The target was an ArsR family transcriptional regulator from Verrucomicrobiota. The binding site was largely helical, with a short piece of strand and several loops, and it mixed small hydrophobic patches with numerous lysines.

Target sequence: MRRAESSENLTEQDLVHVYECFCDLSRLRILNLLMASPLCVCHLEQIIGPPQAKISRHLAYLKSHRMVTTQRYQNWSIYRIEARHSDLMQMQLKCLQDCTNELKVFKSDLALLKGMKADVGWIAKFVDGKPFKVPAKGGCS

Starting nanobody (VHH): QVQLVESGGGLVQPGRSLRLSCAASGYIISIFFMAWYRQAPGKQRELVASIMTDGTTDYADSVKGRFTISRDNGKNTVYLQMNSLKPEDTAVYYCNVNGNDYWGQGTQVTVSS

The two are predicted to dock like this:
């Protein structure tokens, strides 16, 4: 069982990497949605639009920069915002969240997510690496 | 530097209420999905309640109508108001940030006559 550790001290280069992650509208939309709820690729594709391959490429980029983490369960690849960011990095995500509250495409994204509660609510409900309830339909990767 | 401290548990009679608190130092909780879980002896940990960043809540069927999750972003604290407690609510209660694999010590809730 892991205990949480304090975040590493932020370097100037770490801040540059955060802004590089932010310099794409699709990645901003992905981050905004993942701050609201953990999601699979297919949920992100439903909200943001095709193709799924582009969504997967952006998620891989965000993962390589430690902005998100992934958990595989059966046919599901679940993405989450990395929770162990330094205070400064969390401030950047908070700033993003505040800005997106004012902009039309992000408000539309969150409205679509809210309408998908029955399809995605189970994803946030993991217990010891297993979902609390799994939908009857097949996986989403 | 990150720390989850659950408090507010205790021994109570059935039908009574408790309010649990989770102080989440080292997190800006407004950017994270937050949840309460519980674990009874010999059982698996189960989700009790969750709250999204926009305030949308969800509950396990066994606690709907009795428990209320809330957050105070200014105090960086998450709460669980537990009304009409039943013996089957007896467990250690844990808060959680964003479904990650970090857990505090929890707070014991015991409901018995």

All structures and binding effects described here came from computation, and none was measured. Numbering runs sequentially along each chain, without an antibody scheme.

In the starting model, the nanobody's CDR1 hydrogen-bonded through its backbone to target Gln90 and Gln97, while Asn98 in CDR3 bonded to target Arg80 and Ile81. CDR2 touched target Ala36 and Lys117, and the framework met the target from Ala124 to Asp128.

Round 1 changed Ile31 to Asp and Tyr102 to Ile, and the modelled interface deteriorated sharply. The variant could not be placed reliably on the target. Ile31 in CDR1 had nestled among target Met35, Gln90, Leu93 and Lys94, whereas Tyr102 in CDR3 had only grazed the target's N-terminus. Burying a carboxylate was the likelier problem, although the replacements were not separated. Both were dropped.

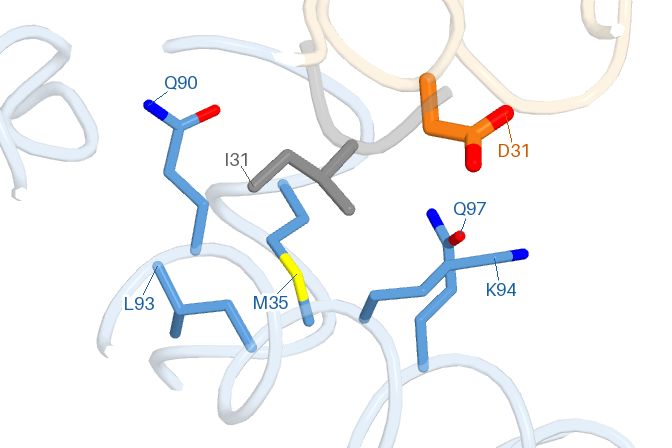
Ile31 to Asp is overlaid on the earlier pose, with the old side chain gray, the new one orange, and target Met35, Gln90, Leu93 and Lys94 blue. Dashes in these pictures mark polar contacts in a single prediction; the discussion ignores those that don't recur across predictions.

With Phe32 to Leu and Asp58 to Glu, round 2 was predicted to bind more weakly than the start. The CDR1 ring had rested against target Ile81, Ala83 and Gln90, where leucine found no lasting contact. In CDR2, glutamate still touched target Lys125 but lost aspartate's salt bridge to it and its contact with Lys117. Either replacement could have been responsible.

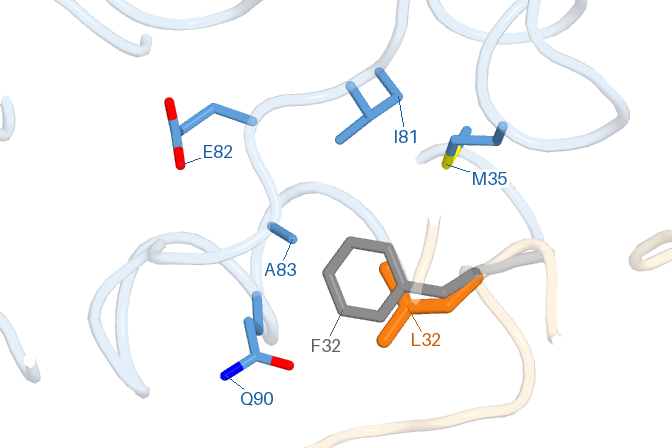
Phe32 to Leu is shown beside target Ile81, Ala83 and Gln90.

Round 3 paired Ile28 to Lys with Met52 to Tyr, and predicted binding weakened. Lys28 in CDR1 preserved the backbone hydrogen bond to target Gln90 and the packing against Gln90 and Met91. In CDR2, Tyr52 lay against target Lys117, abandoning methionine's contact with Ala36. A rigid ring may have fitted less well than a flexible chain, though the added charge could also have mattered.

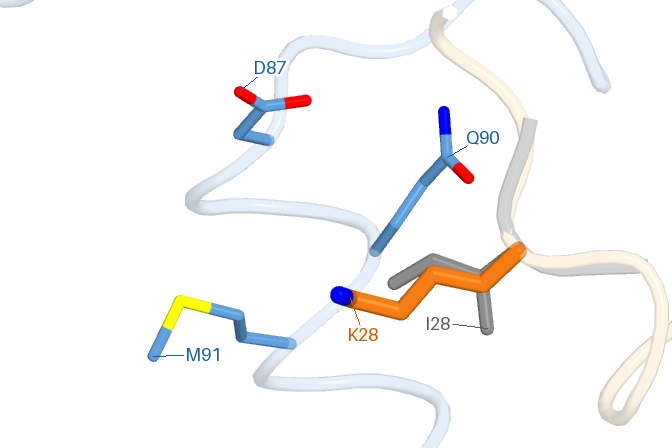
Ile28 to Lys is shown with target Asp87, Gln90 and Met91.

Asp101 to Leu, alone in round 4, left predicted binding essentially unchanged. This CDR3 position was peripheral, brushing target Arg2 before and Asp128 afterward. Gains elsewhere, including a backbone hydrogen bond from binder Phe33 to target Met35, came with losses such as the salt bridge to target Lys125. The start remained the running best.

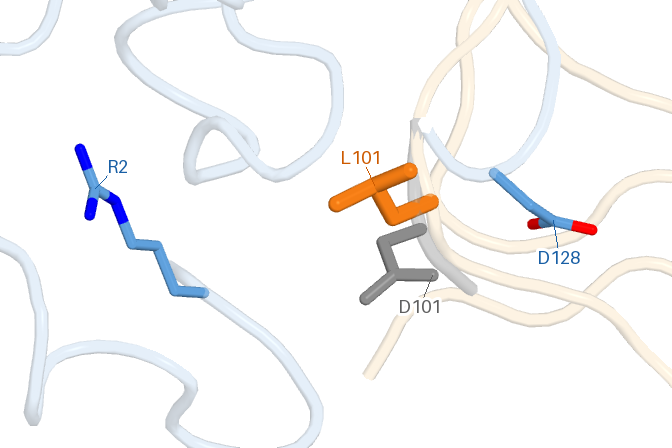
Asp101 to Leu appears with target Arg2 and Asp128.

Round 5 changed Asp58 to Trp and Tyr102 to Trp, and the modelled interface improved. Trp58 exchanged the Lys117 contact and Lys125 salt bridge on the target for packing against Gly121 and Lys125, plausibly because a helical glycine leaves room for a flat ring. Trp102 shifted from skimming target Arg2 and Arg3 to skimming Arg84, and binder Phe33 and Thr53 picked up target Ser37 and Ala36, respectively. Neither tryptophan could be credited alone, and both entered the running best.

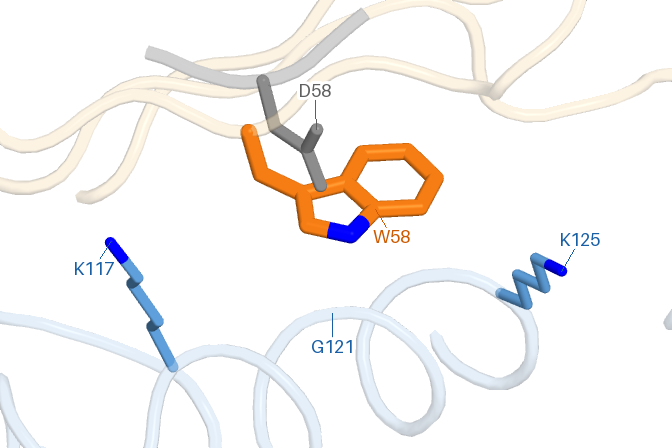
Asp58 to Trp is shown against target Lys117, Gly121 and Lys125.

In round 6, Thr53 to Leu and Gly99 to Tyr gave a variant predicted to bind far more weakly. No dependable binding arrangement emerged. Thr53 in CDR2 had sat against target Ala36, and Gly99 in CDR3 had lightly touched target Arg80 and Val127. Both replacements added bulk close to the target, so crowding was a reasonable guess.

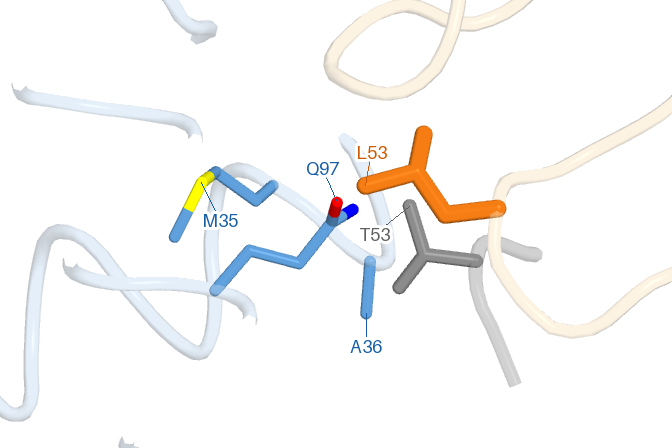
Thr53 to Leu is drawn with target Met35, Ala36 and Gln97.

Round 7 tried Ile31 to Val with Met52 to Phe, and the modelled interface deteriorated. Valine, one carbon smaller, held target Leu93 and Lys94 but lost Gln90. Phe52 left target Ala36 and Leu113 for Ser37, Lys117 and Val120, echoing the earlier tyrosine, and framework Tyr37 lost its hydrogen bond to target Ala124. Staying hydrophobic was apparently not enough when the shapes changed.

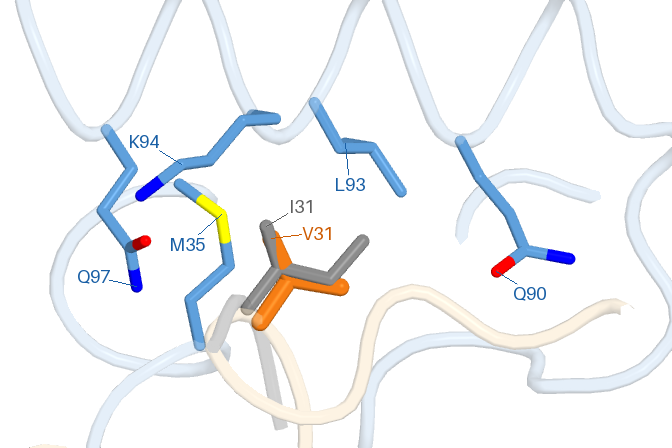
Ile31 to Val is shown among target Met35, Gln90, Leu93 and Lys94.

Thr53 to Trp and Asn100 to Gln, in round 8, weakened predicted binding. Trp53 kept target Ala36 and reached Gln97, Asn101 and Leu110. In CDR3, Gln100 turned glancing contacts into packing against target Ala83 and a hydrogen bond to the Ile81 backbone. However, binder Phe33 came away from target Ser37 and Pro38, and binder Met52 from target Leu113. The larger side chains may have made their contacts at the expense of others.

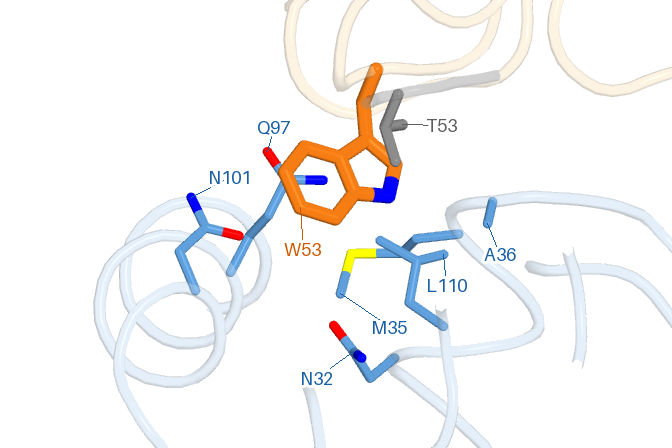
Thr53 to Trp appears beside target Ala36, Gln97, Asn101 and Leu110.

Round 9 combined Tyr27 to Glu with Gly99 to Leu and was predicted to bind more weakly. Leu99 reached target Pro38, Ile123, Ala124 and Val127, a nonpolar surface that glycine had hardly used. In CDR1, however, Glu27 lost tyrosine's contact with target Ala83, while binder Ile28 and Phe32 lost target Met91 and Gln90, respectively. Loosening CDR1 may have outweighed anything the leucine offered.

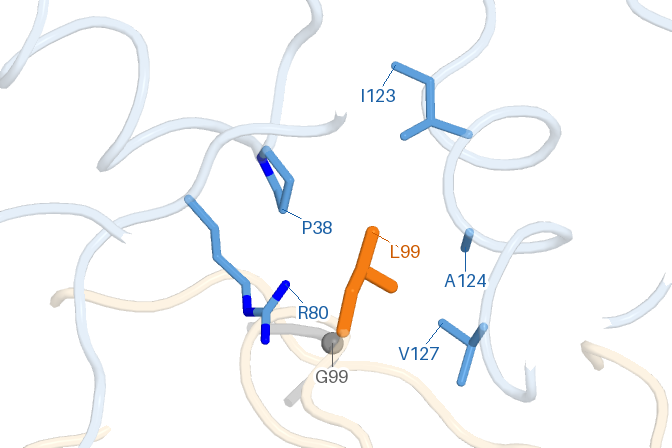
Gly99 to Leu is shown with target Pro38, Ile123, Ala124 and Val127.

After Ile31 to Trp and Thr56 to Tyr in round 10, the modelled interface deteriorated severely. The nanobody no longer settled into a credible position. Thr56 in CDR2 had merely brushed target Lys114, so the stronger suspect was the large indole in the space isoleucine had occupied beside target Gln90, Leu93 and Lys94.

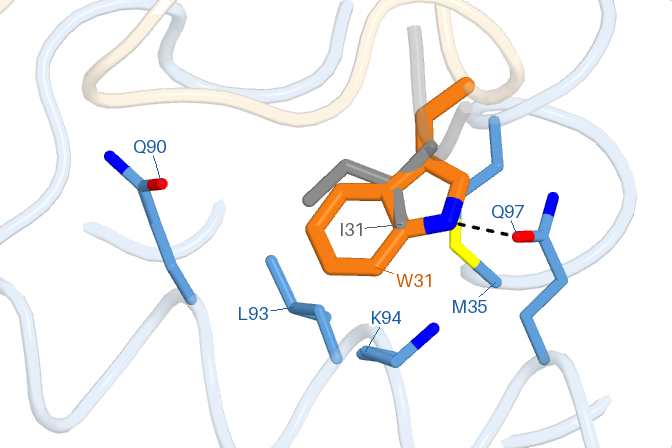
Ile31 to Trp is drawn among target Met35, Gln90, Leu93 and Lys94.

Round 11 changed Gly26 to Arg and Trp58 to Glu, and predicted affinity fell. Arg26 in CDR1 kept the backbone hydrogen bond to target Gln90 and added a salt bridge to Asp87. Glu58 touched target Lys117 but gave up tryptophan's packing against Gly121 and Lys125. Surface salt bridges often contribute little because water competes for the charges, and this one may not have covered the loss.

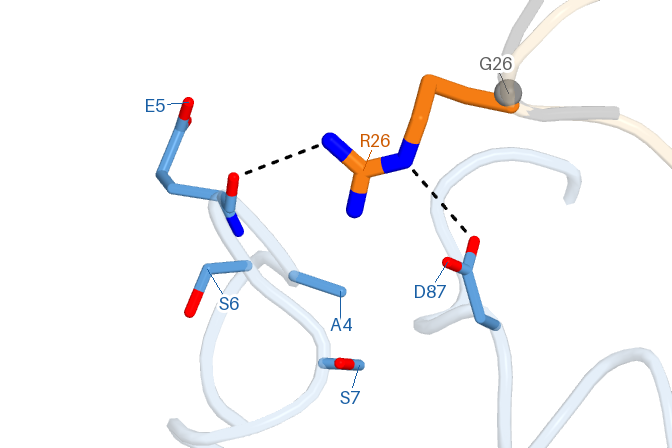
Gly26 to Arg is shown near target Ala4, Glu5 and Asp87.

Phe32 to Ser and Gly99 to Ala, in round 12, left the modelled interface about as good as before and were not kept. Serine surrendered the ring's contacts with target Ile81, Ala83 and Gln90, while alanine reached target Ala124. Binder Asp101 also gained a salt bridge to target Arg84, and binder Trp102 met target Ala83. Gains in CDR3 may have offset a loss in CDR1.

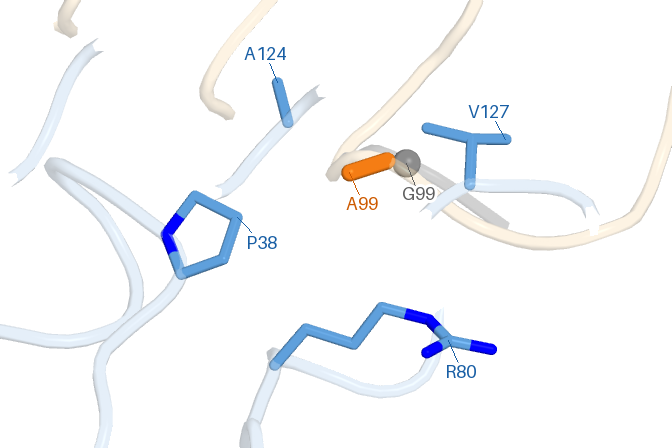
Gly99 to Ala appears with target Pro38, Arg80, Ala124 and Val127.

Round 13 tested Tyr27 to Leu alone, and predicted binding held steady, so the running best stood. Leucine only grazed target Ala83, where tyrosine had packed, but binder Val97 took up contact there. The ring thus seemed dispensable, suggesting that any harm from glutamate in round 9 owed more to its charge.

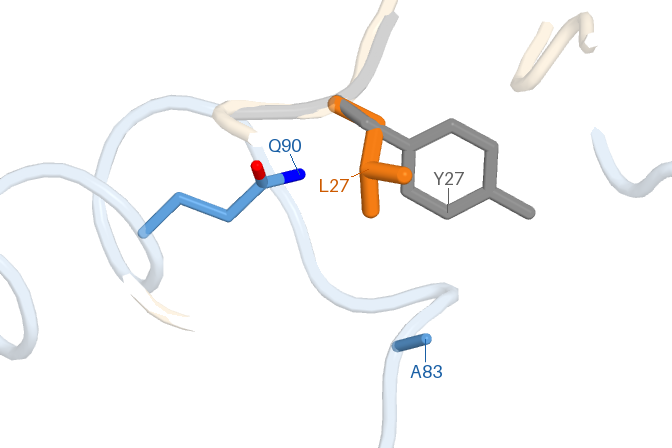
Tyr27 to Leu is shown beside target Ala83 and Gln90.

In round 14, Thr56 to Ile and Asp101 to Asn made no appreciable difference to predicted binding. Ile56 lay against target Lys114 and Lys117, where threonine had made little contact, and Asn101 stayed at the fringe near target Asp128. The contacts did not explain why the added packing brought no benefit. Neither replacement was carried forward.

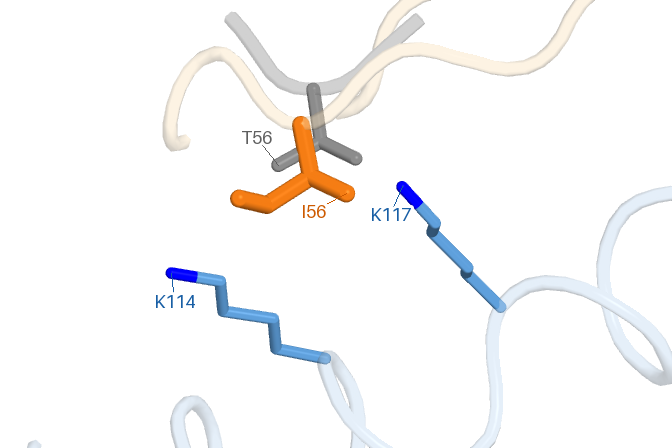
Thr56 to Ile is drawn with target Lys114 and Lys117.

Round 15 changed only Asp54 to Ile, and the design was predicted to bind more tightly. This CDR2 aspartate had scarcely reached target Lys114, whereas isoleucine packed against both Leu110 and Lys114. Next door, binder Thr53 gained a backbone-to-backbone hydrogen bond with target Ala36. A leucine and a lysine's hydrocarbon stem can form a greasy patch, which probably suited isoleucine better than a loosely paired charge. This became the running best.

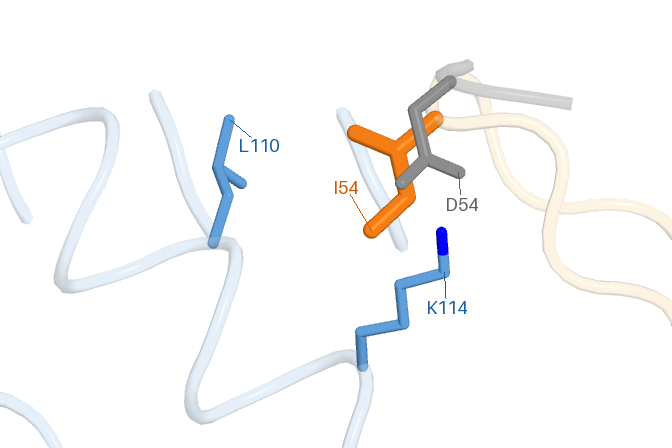
Asp54 to Ile is shown against target Leu110 and Lys114.

With Trp58 to Asp and Gly99 to Leu in round 16, the modelled interface improved, and both were kept. The restored Asp58 left target Gly121 and Lys125 for Lys117, without recovering its original salt bridge. Leu99 filled space beside target Pro38, Ile123 and Ala124. New hydrogen bonds joined the binder's Thr57 backbone to target Lys117 and binder Asn100 to target Arg80. Leucine plausibly helped now that Glu27 did not accompany it, but its effect was not isolated.

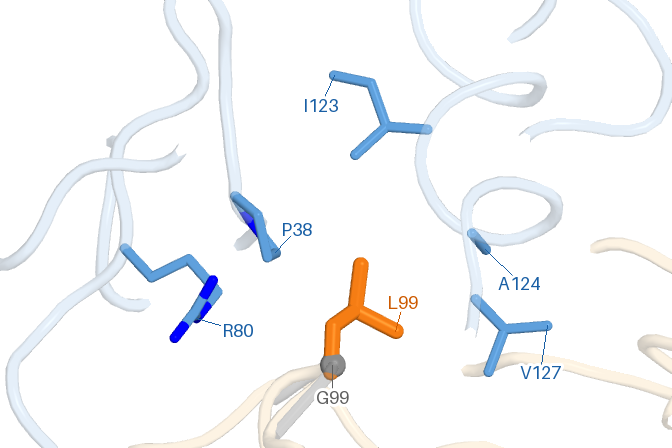
Gly99 to Leu appears among target Pro38, Arg80, Ile123 and Ala124.

Round 17 changed Leu99 to Tyr, and the variant was predicted to bind much more weakly. Tyrosine kept target Pro38 and Ala124 but exchanged Ile123 for Phe126. Binder Asn100 lost its hydrogen bond to target Arg80, and framework Arg45 its salt bridge to target Asp128. The ring was probably too large to fit without disturbing its surroundings, consistent with round 6.

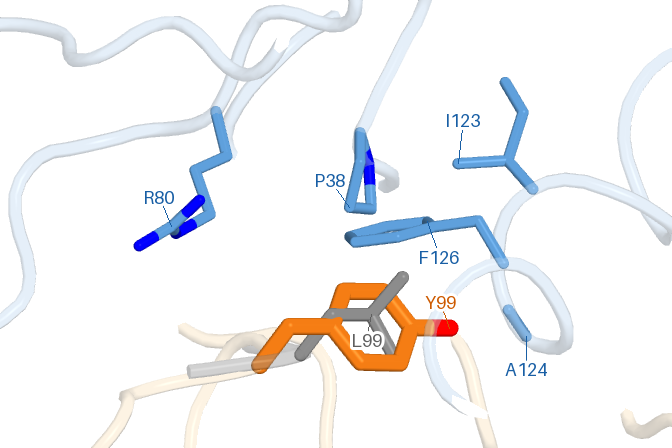
Leu99 to Tyr is shown with target Pro38, Ile123, Ala124 and Phe126.

The best design overall came from round 16 and was predicted to bind far more tightly than the start, with a confidently modelled interface. It carried Asp54 to Ile, Gly99 to Leu and Tyr102 to Trp, the last now lying against target Ala4, Ala83 and Arg84. Position 58 had returned to aspartate.

Final sequence: QVQLVESGGGLVQPGRSLRLSCAASGYIISIFFMAWYRQAPGKQRELVASIMTIGTTDYADSVKGRFTISRDNGKNTVYLQMNSLKPEDTAVYYCNVNLNDWWGQGTQVTVSS

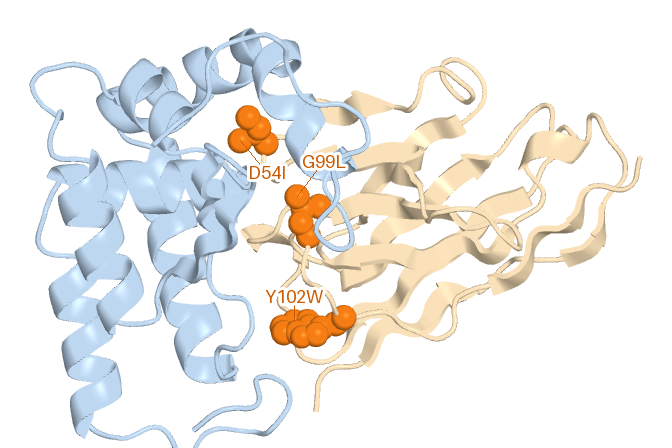
The whole final complex shows the target in pale blue, the binder in pale orange, and side chains that differ from the start as orange spheres.

Taken together, the predictions favored a binder that preserved CDR1's backbone hydrogen bonds to target Gln90 and Gln97, Asn98's bonds to the target strand, and the framework contacts of Tyr37 and Arg45. They favored keeping Ile31 against the target helix at Leu93, Phe32 by target Ile81, and flexible Met52 and small Thr53 by target Ala36, although these positions were only changed in pairs.

The clearest predicted gain came from a branched hydrophobic side chain at binder position 54, facing target Leu110 and Lys114. Leucine at 99 and tryptophan at 102 each belonged to a favored pair, while position 58 accommodated either aspartate or tryptophan. The predictions argued most directly against tyrosine at 99 and, less certainly, against charge or bulk at 31, aromatic rings at 52, larger side chains at 53, and glutamate at 27 or 58. Broadly, they favored added nonpolar packing where it left the main anchors in place.